User: The target is an SH3 domain-containing protein from Streptomyces.

Target sequence: MGLAAAALLGGASVPAVAAPAASGASVLATCPDNNWYIADGRTGSSTTNGVNIRSGPSTGCTALGQAQASHNLRYDCYKYDSGYTWTHVLDRTTGISGWIRDDLLTDGGAYYLC

Starting antibody Fv, numbered sequentially along each chain: VH: EVQLVESGGGLVQPGGSLKLSCAASGFTFSDYDMNWVRQAPGKGLEWVARILDSDFNYDTYYADSVKDRFTISRDDSKNTAYLQMNNLKTEDTAVYYCARLGLRKSQPEDYWGQGTLVTVSS VL: QTVVTQEPSLTVSPGGTVTLTCGSSTGAITGGHGANWVQQKPGQAPRGLIGSTNKLLSGTPARFSGSLLGGKAALTLSGVQPEDEAEYYCLLEYKQVIVFGGGTKLTVL

The predicted pose of the binder on its target:
Amino acid sequence: MGLAAAALLGGASVPAVAAPAASGASVLATCPDNNWYIADGRTGSSTTNGVNIRSGPSTGCTALGQAQASHNLRYDCYKYDSGYTWTHVLDRTTGISGWIRDDLLTDGGAYYLC
Amino acid sequence: EVQLVESGGGLVQPGGSLKLSCAASGFTFSDYDMNWVRQAPGKGLEWVARILDSDFNYDTYYADSVKDRFTISRDDSKNTAYLQMNNLKTEDTAVYYCARLGLRKSQPEDYWGQGTLVTVSS
Amino acid sequence: QTVVTQEPSLTVSPGGTVTLTCGSSTGAITGGHGANWVQQKPGQAPRGLIGSTNKLLSGTPARFSGSLLGGKAALTLSGVQPEDEAEYYCLLEYKQVIVFGGGTKLTVL
């Protein structure tokens, strides 16, 4: 059972919480994960060059291509995996679509669940 | 302090219409989706309608039970959400709550009004 | 049409531990879902307790926790107090549509 749970206090500067505790077996991300829809529609960018766009919301999923910081990414929706959130994007600069971890997006990615 | 105050409830006959208002304060209203949730006497909570903020074109969503009869709207300049209810039925009798539900990523806080009673009766 | 199922009622002694569950007719609730929990005491407006499956909201006592358990969302109360006697609703979101569970009436005896 490796996950730590911590209570969050309301208000500002709430201490960071470790990944959520789970009692059952974790479900590995599906690769490819084609279960998404356009819920958001805003656009954004990656924090750096060379950010992998993956076939599913996991570092274990195949990279289909990369986003560069200058690319225009349409956000679709997000999923949780392994303590991270992942946004499905269309890279409108290259036409590649797939999943980017939200901490690699300058504004944190999509607002709405898939 | 976040506050949501519903108004416009009352007694109405079947087939009638009523418009509810939800006055919001204590937060930047235009940054949040708004919801209506109702509770029939002695029953559980039922989500009714949702309106997204302007970044998402004020898109609207409805429970099947009210689709085509109810319209959710908002006026961000007045910090107010609305629920227009048409062709009311006796099963629409409930306390209607305005709520900012914590459903968007990074916006987990819920806020609820005190509710306004709508009674649909002959 | 999604149905969200909760235990209709549960009983727990003061100081005890109880877990309320929330299941979806569409399948297992996984990390890809967010579940929220709401408390309602008699004659009062609902009050949010937990957002995004496991995030305690402002004013939620630390004895409350949220998790995923066996394909369901779970609300666990440890060290239950008499004032925790209430009705508890979970809610799930699917494609912007929201579904409340039927509610669990928690009795503290």

All structures and binding outcomes here are computed predictions, not measurements.

What is the net effect of VH R50→I on binding?

Reply: A predicted net loss, so the starting design remains the baseline. In CDR-H2, R50 only grazes target Y112, and isoleucine makes no lasting contact. The pose shifts and VL Q96 loses its packing on that tyrosine, suggesting that the arginine helps position its neighbors.

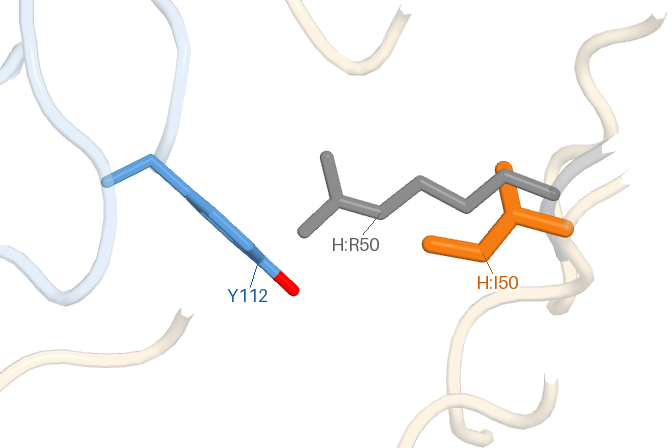
VH R50→I beside target Y112, with the old side chain gray, the new one orange and the target blue. Throughout, dashed lines are the polar contacts of just the one model drawn; a bond that most other predictions lack is treated as absent in the text.

User: Would VH S106→D make the binder better?

Reply: Probably, yes, and this mutant becomes the baseline. The CDR-H3 serine has no stable contact, whereas aspartate rests against target Y111 in an adjusted pose. Its slightly longer reach may explain the predicted gain.

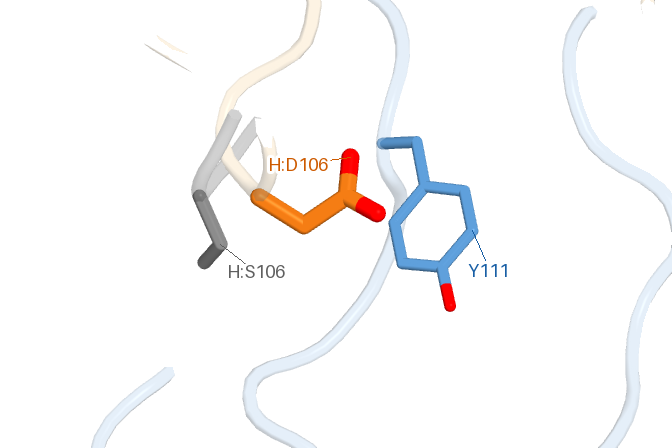
VH S106→D near target Y111, with the old binder laid onto the new pose.

User: Does VL G32→E push affinity up or down?

Reply: Neither direction, by prediction, so glycine stays. In CDR-L1 it brushes target K79, L113 and C114. Glutamate shifts the pose, hydrogen-bonds to target N35 and forms a salt bridge with K79. The cost of stripping water from the charged groups may cancel those gains.

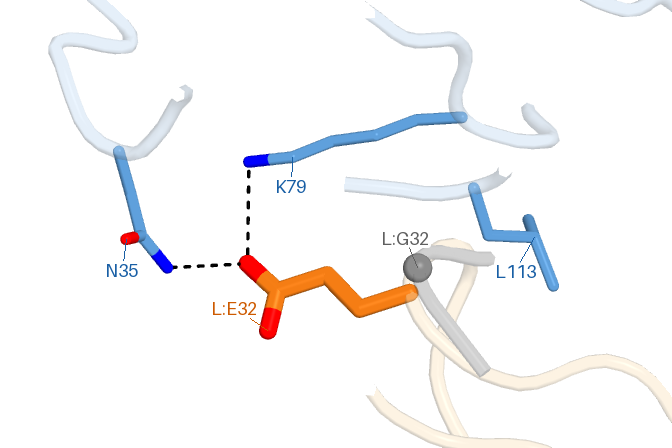
VL G32→E with target N35, K79 and L113.

User: Is the VH D33→S mutant predicted to strengthen or weaken binding?

Reply: It is predicted to weaken it, and the baseline stands. The CDR-H1 aspartate packs against target Y112 and hydrogen-bonds to it, while the shorter serine does neither. The shifted binder gains hydrogen bonds through VL, but VH F56 loses packing on target R42, and VH K105 on target Y111. The carboxylate seems well suited to holding the Y112 hydroxyl.

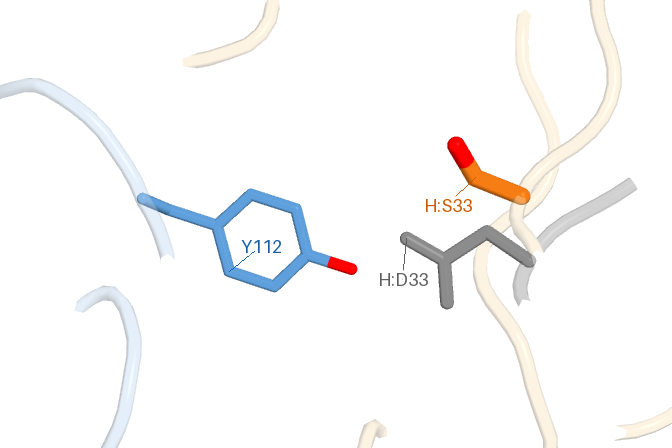
VH D33→S with target Y112.

User: Does VH R104→N do anything to binding at all?

Reply: Yes, it greatly weakens predicted binding and is dropped. In CDR-H3, R104 lies against target Y111 and Y112. The mutant has no reliable pose, so its contacts are unknown. Asparagine plausibly lacks the reach and positive charge that suit arginine to aromatic rings.

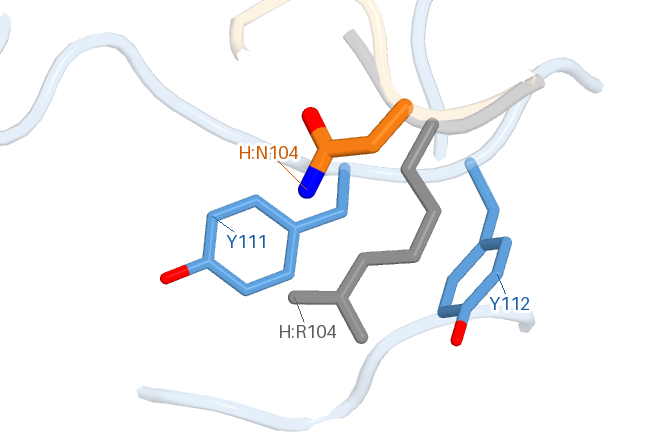
VH R104→N laid onto the earlier pose, beside target Y111 and Y112.

User: Choose one label for VL Y94→D: beneficial, detrimental, or neutral.

Reply: Neutral in the predictions, so the baseline keeps tyrosine. Either residue at this CDR-L3 position only skims target C114. The pose moves and VL G32 gains a backbone hydrogen bond with target Y80, without evident benefit.

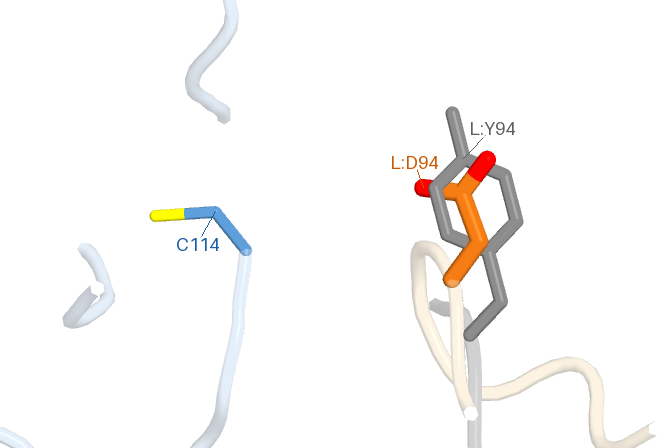
VL Y94→D with target C114.

User: What is the net effect of giving the baseline VL H33→Y?

Reply: A large net gain in predicted binding, making this the new baseline. The CDR-L1 histidine makes only glancing contact with target L113. Tyrosine packs against target K79, L113 and C114 and hydrogen-bonds to N35, so its larger ring and hydroxyl appear to fill this site better. As the pose adjusts, VH R50 settles against target Y112, and the backbone bond to target Y80 passes from VL G31 to G32.

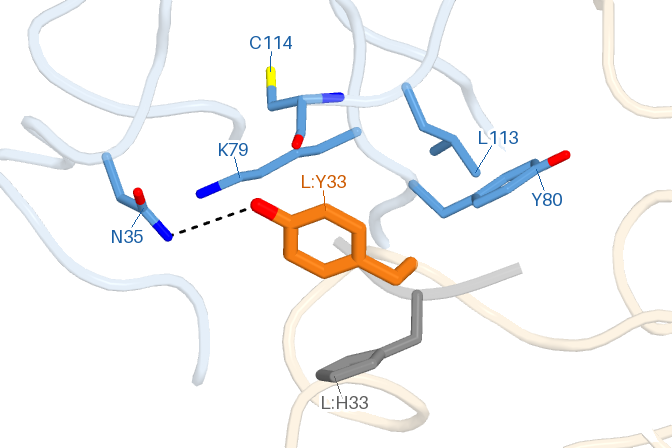
VL H33→Y with target N35, K79, Y80, L113 and C114.

User: Would VH R50→F together with VL S52→R make the binder better?

Reply: Probably not; the prediction is far worse, and neither is kept. In the baseline, VH R50 packs against target Y112, while VL S52 in CDR-L2 touches and hydrogen-bonds to target Y80. The mutant cannot be placed with confidence. Arginine may crowd the serine's site, or phenylalanine may fit poorly, but their effects cannot be separated.

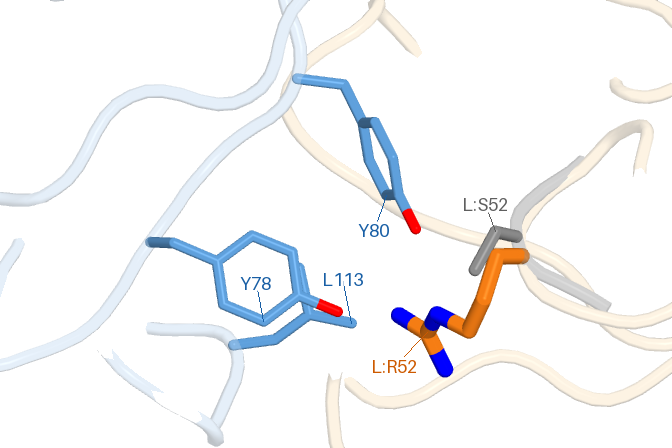
VL S52→R laid onto the earlier pose, with target Y78, Y80 and L113.

User: Do VH D55→L and VL K95→R together push affinity up or down?

Reply: Up, as modelled, and both join the baseline. In CDR-H2, aspartate has no persistent contact, while leucine lightly touches target R42 and Y111. In CDR-L3, arginine keeps lysine's packing on target Y37 and backbone bond with C114, adding packing on C114 and a hydrogen bond to N35. VL E93 loses its packing on target L113. Arginine's broader hydrogen-bonding group may help, but either substitution could account for the gain.

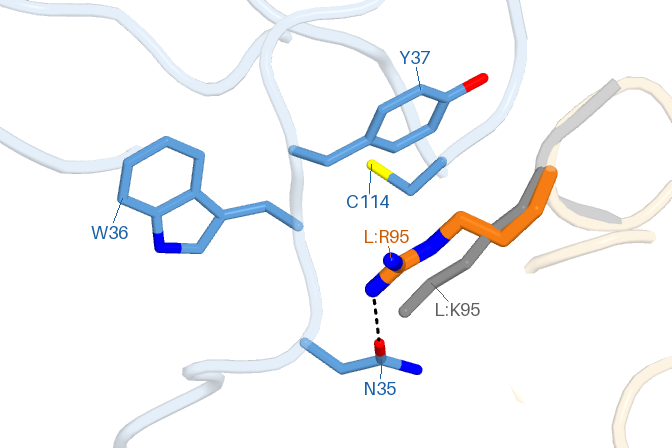
VL K95→R with target N35, W36, Y37 and C114.

User: Is VH D33→V with VL Q96→I predicted to strengthen or weaken binding?

Reply: It is predicted to weaken it sharply, so both are set aside. Valine loses aspartate's hydrogen bond to target Y112 and hardly reaches that residue. In CDR-L3, isoleucine trades glutamine's packing on Y112 for a backbone hydrogen bond to target Y37. In the shifted pose, VH R50 and L52 also stop packing on Y112, and VL R95 on target C114. The cluster around Y112 seems to unravel, though neither substitution can take the blame alone.

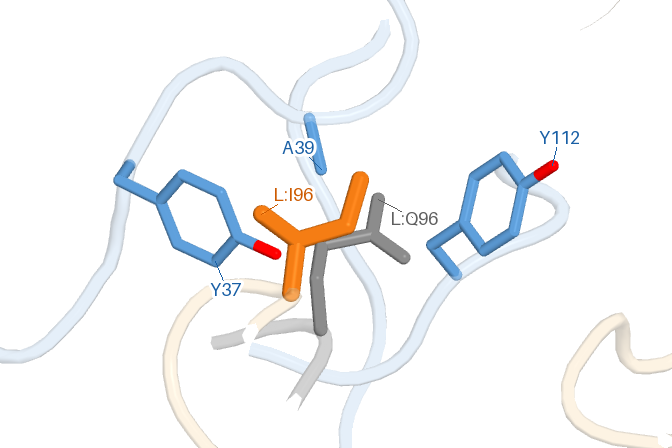
VL Q96→I with target Y37, A39 and Y112.

User: Does VL G32→W do anything to binding at all?

Reply: Yes, computed binding becomes much weaker, and glycine remains. Tryptophan keeps the backbone bond with target Y80 and adds packing on target L28, A29, T30 and K79. However, the pose changes, and VL Y33 loses its hydrogen bond to target N35 and its packing on K79 and L113. Flexible glutamate is tolerated here in an earlier baseline, so the likely problem is a bulky ring displacing its neighbor.

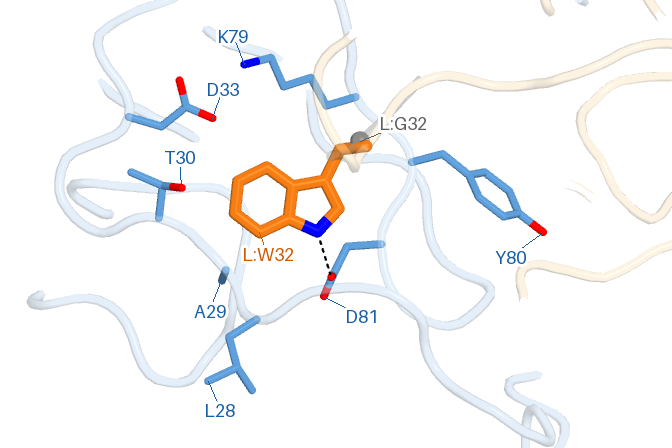
VL G32→W near target L28, A29, T30, K79 and Y80, with the old binder laid onto the new pose.

User: Choose one label for VL E93→D: beneficial, detrimental, or neutral.

Reply: Detrimental to predicted binding, so the baseline is unchanged. The CDR-L3 glutamate grazes target Y112 and L113, and the shorter aspartate grazes only L113. These faint contacts explain little, but the pose shifts and VL R95 loses packing on target C114, suggesting an indirect cost.

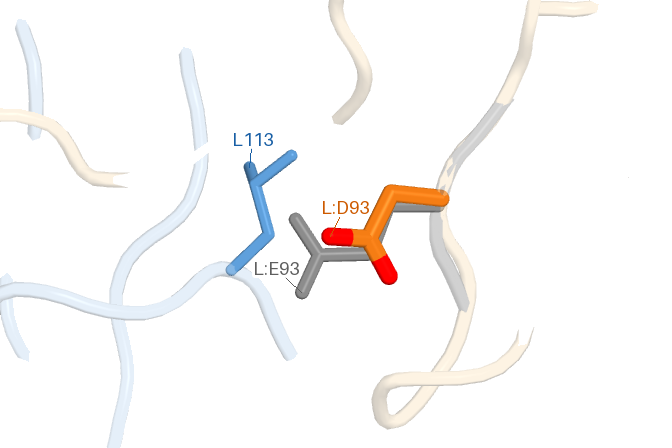
VL E93→D near target L113, with the old binder laid onto the new pose.

User: What is the net effect of combining VH L103→Y and VH R104→S?

Reply: A large predicted net loss, and neither carries forward. In CDR-H3, leucine brushes target Y78 and Y111, while tyrosine makes a backbone hydrogen bond to Y78. Serine reduces arginine's packing on target Y111 and Y112 to a light touch on Y111. With the pose altered, VH K105 loses its packing and backbone bond with Y111, and VH R50 its packing on Y112. This echoes VH R104→N, although the new tyrosine may contribute.

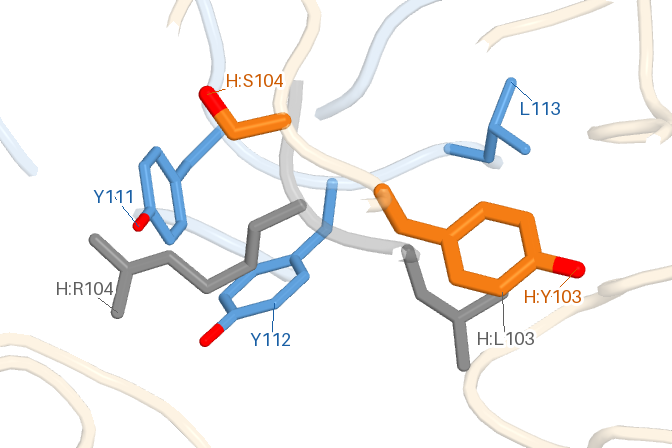
VH L103→Y and R104→S with target Y111, Y112 and L113.

User: Would VH F56→N make the binder better?

Reply: Probably not; predicted binding is worse, so phenylalanine stays. Its ring in CDR-H2 spans target D40, Y111 and Y112. Asparagine contacts only Y112, adding a hydrogen bond. VH R50 loses packing on that tyrosine, while VL E93 regains it on target L113. Broad aromatic contact appears to be worth more here than the polar bond.

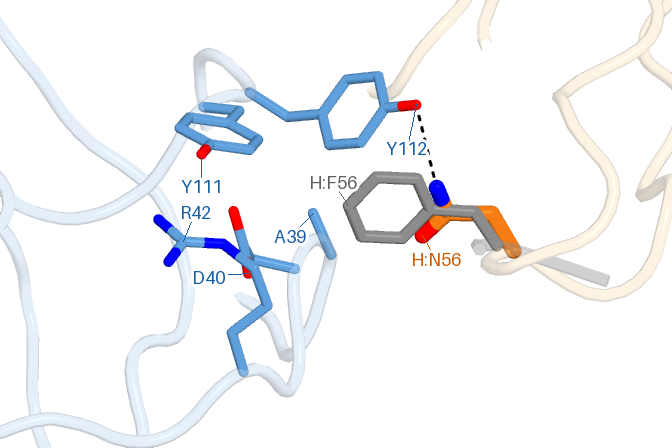
VH F56→N with target A39, D40, R42, Y111 and Y112.

User: Which design ranks best overall, and what does this target want from a binder?

Reply: The best carries VH D55→L, VH S106→D, VL H33→Y and VL K95→R. It has a confidently modelled interface and is predicted to bind far better than the start.

Its sequence: VH: EVQLVESGGGLVQPGGSLKLSCAASGFTFSDYDMNWVRQAPGKGLEWVARILDSLFNYDTYYADSVKDRFTISRDDSKNTAYLQMNNLKTEDTAVYYCARLGLRKDQPEDYWGQGTLVTVSS VL: QTVVTQEPSLTVSPGGTVTLTCGSSTGAITGGYGANWVQQKPGQAPRGLIGSTNKLLSGTPARFSGSLLGGKAALTLSGVQPEDEAEYYCLLEYRQVIVFGGGTKLTVL

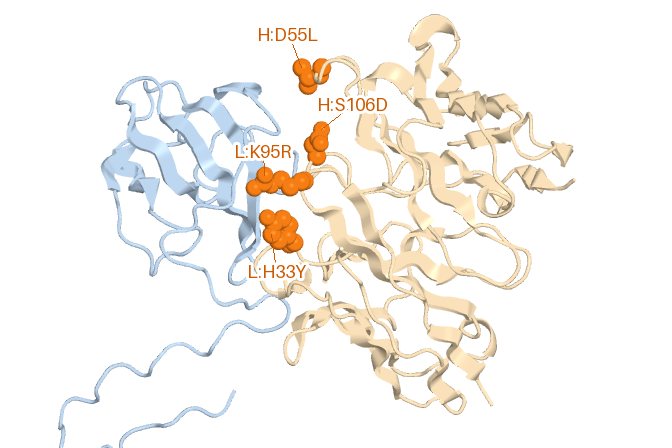
The final complex, with the target pale blue, the binder pale orange and side chains that differ from the start as orange spheres.

The predictions favor surrounding target Y111 and Y112 with a hydrogen-bonding aspartate at VH 33, an aromatic ring at VH 56, long arginines at VH 50 and 104, and aspartate at VH 106. VH K105, never substituted, adds a salt bridge to target D102 and hydrogen bonds to the target backbone.

Around target N35, L113 and C114, they favor tyrosine at VL 33 and glutamate over aspartate at VL 93. Arginine at VL 95 and leucine at VH 55 are supported only as a pair. Small VL G32 and S52 hold target Y80.

They disfavor shortening the side chains around target Y111 and Y112, or placing a bulky ring at VL 32, where new contacts come at the expense of those made by VL Y33.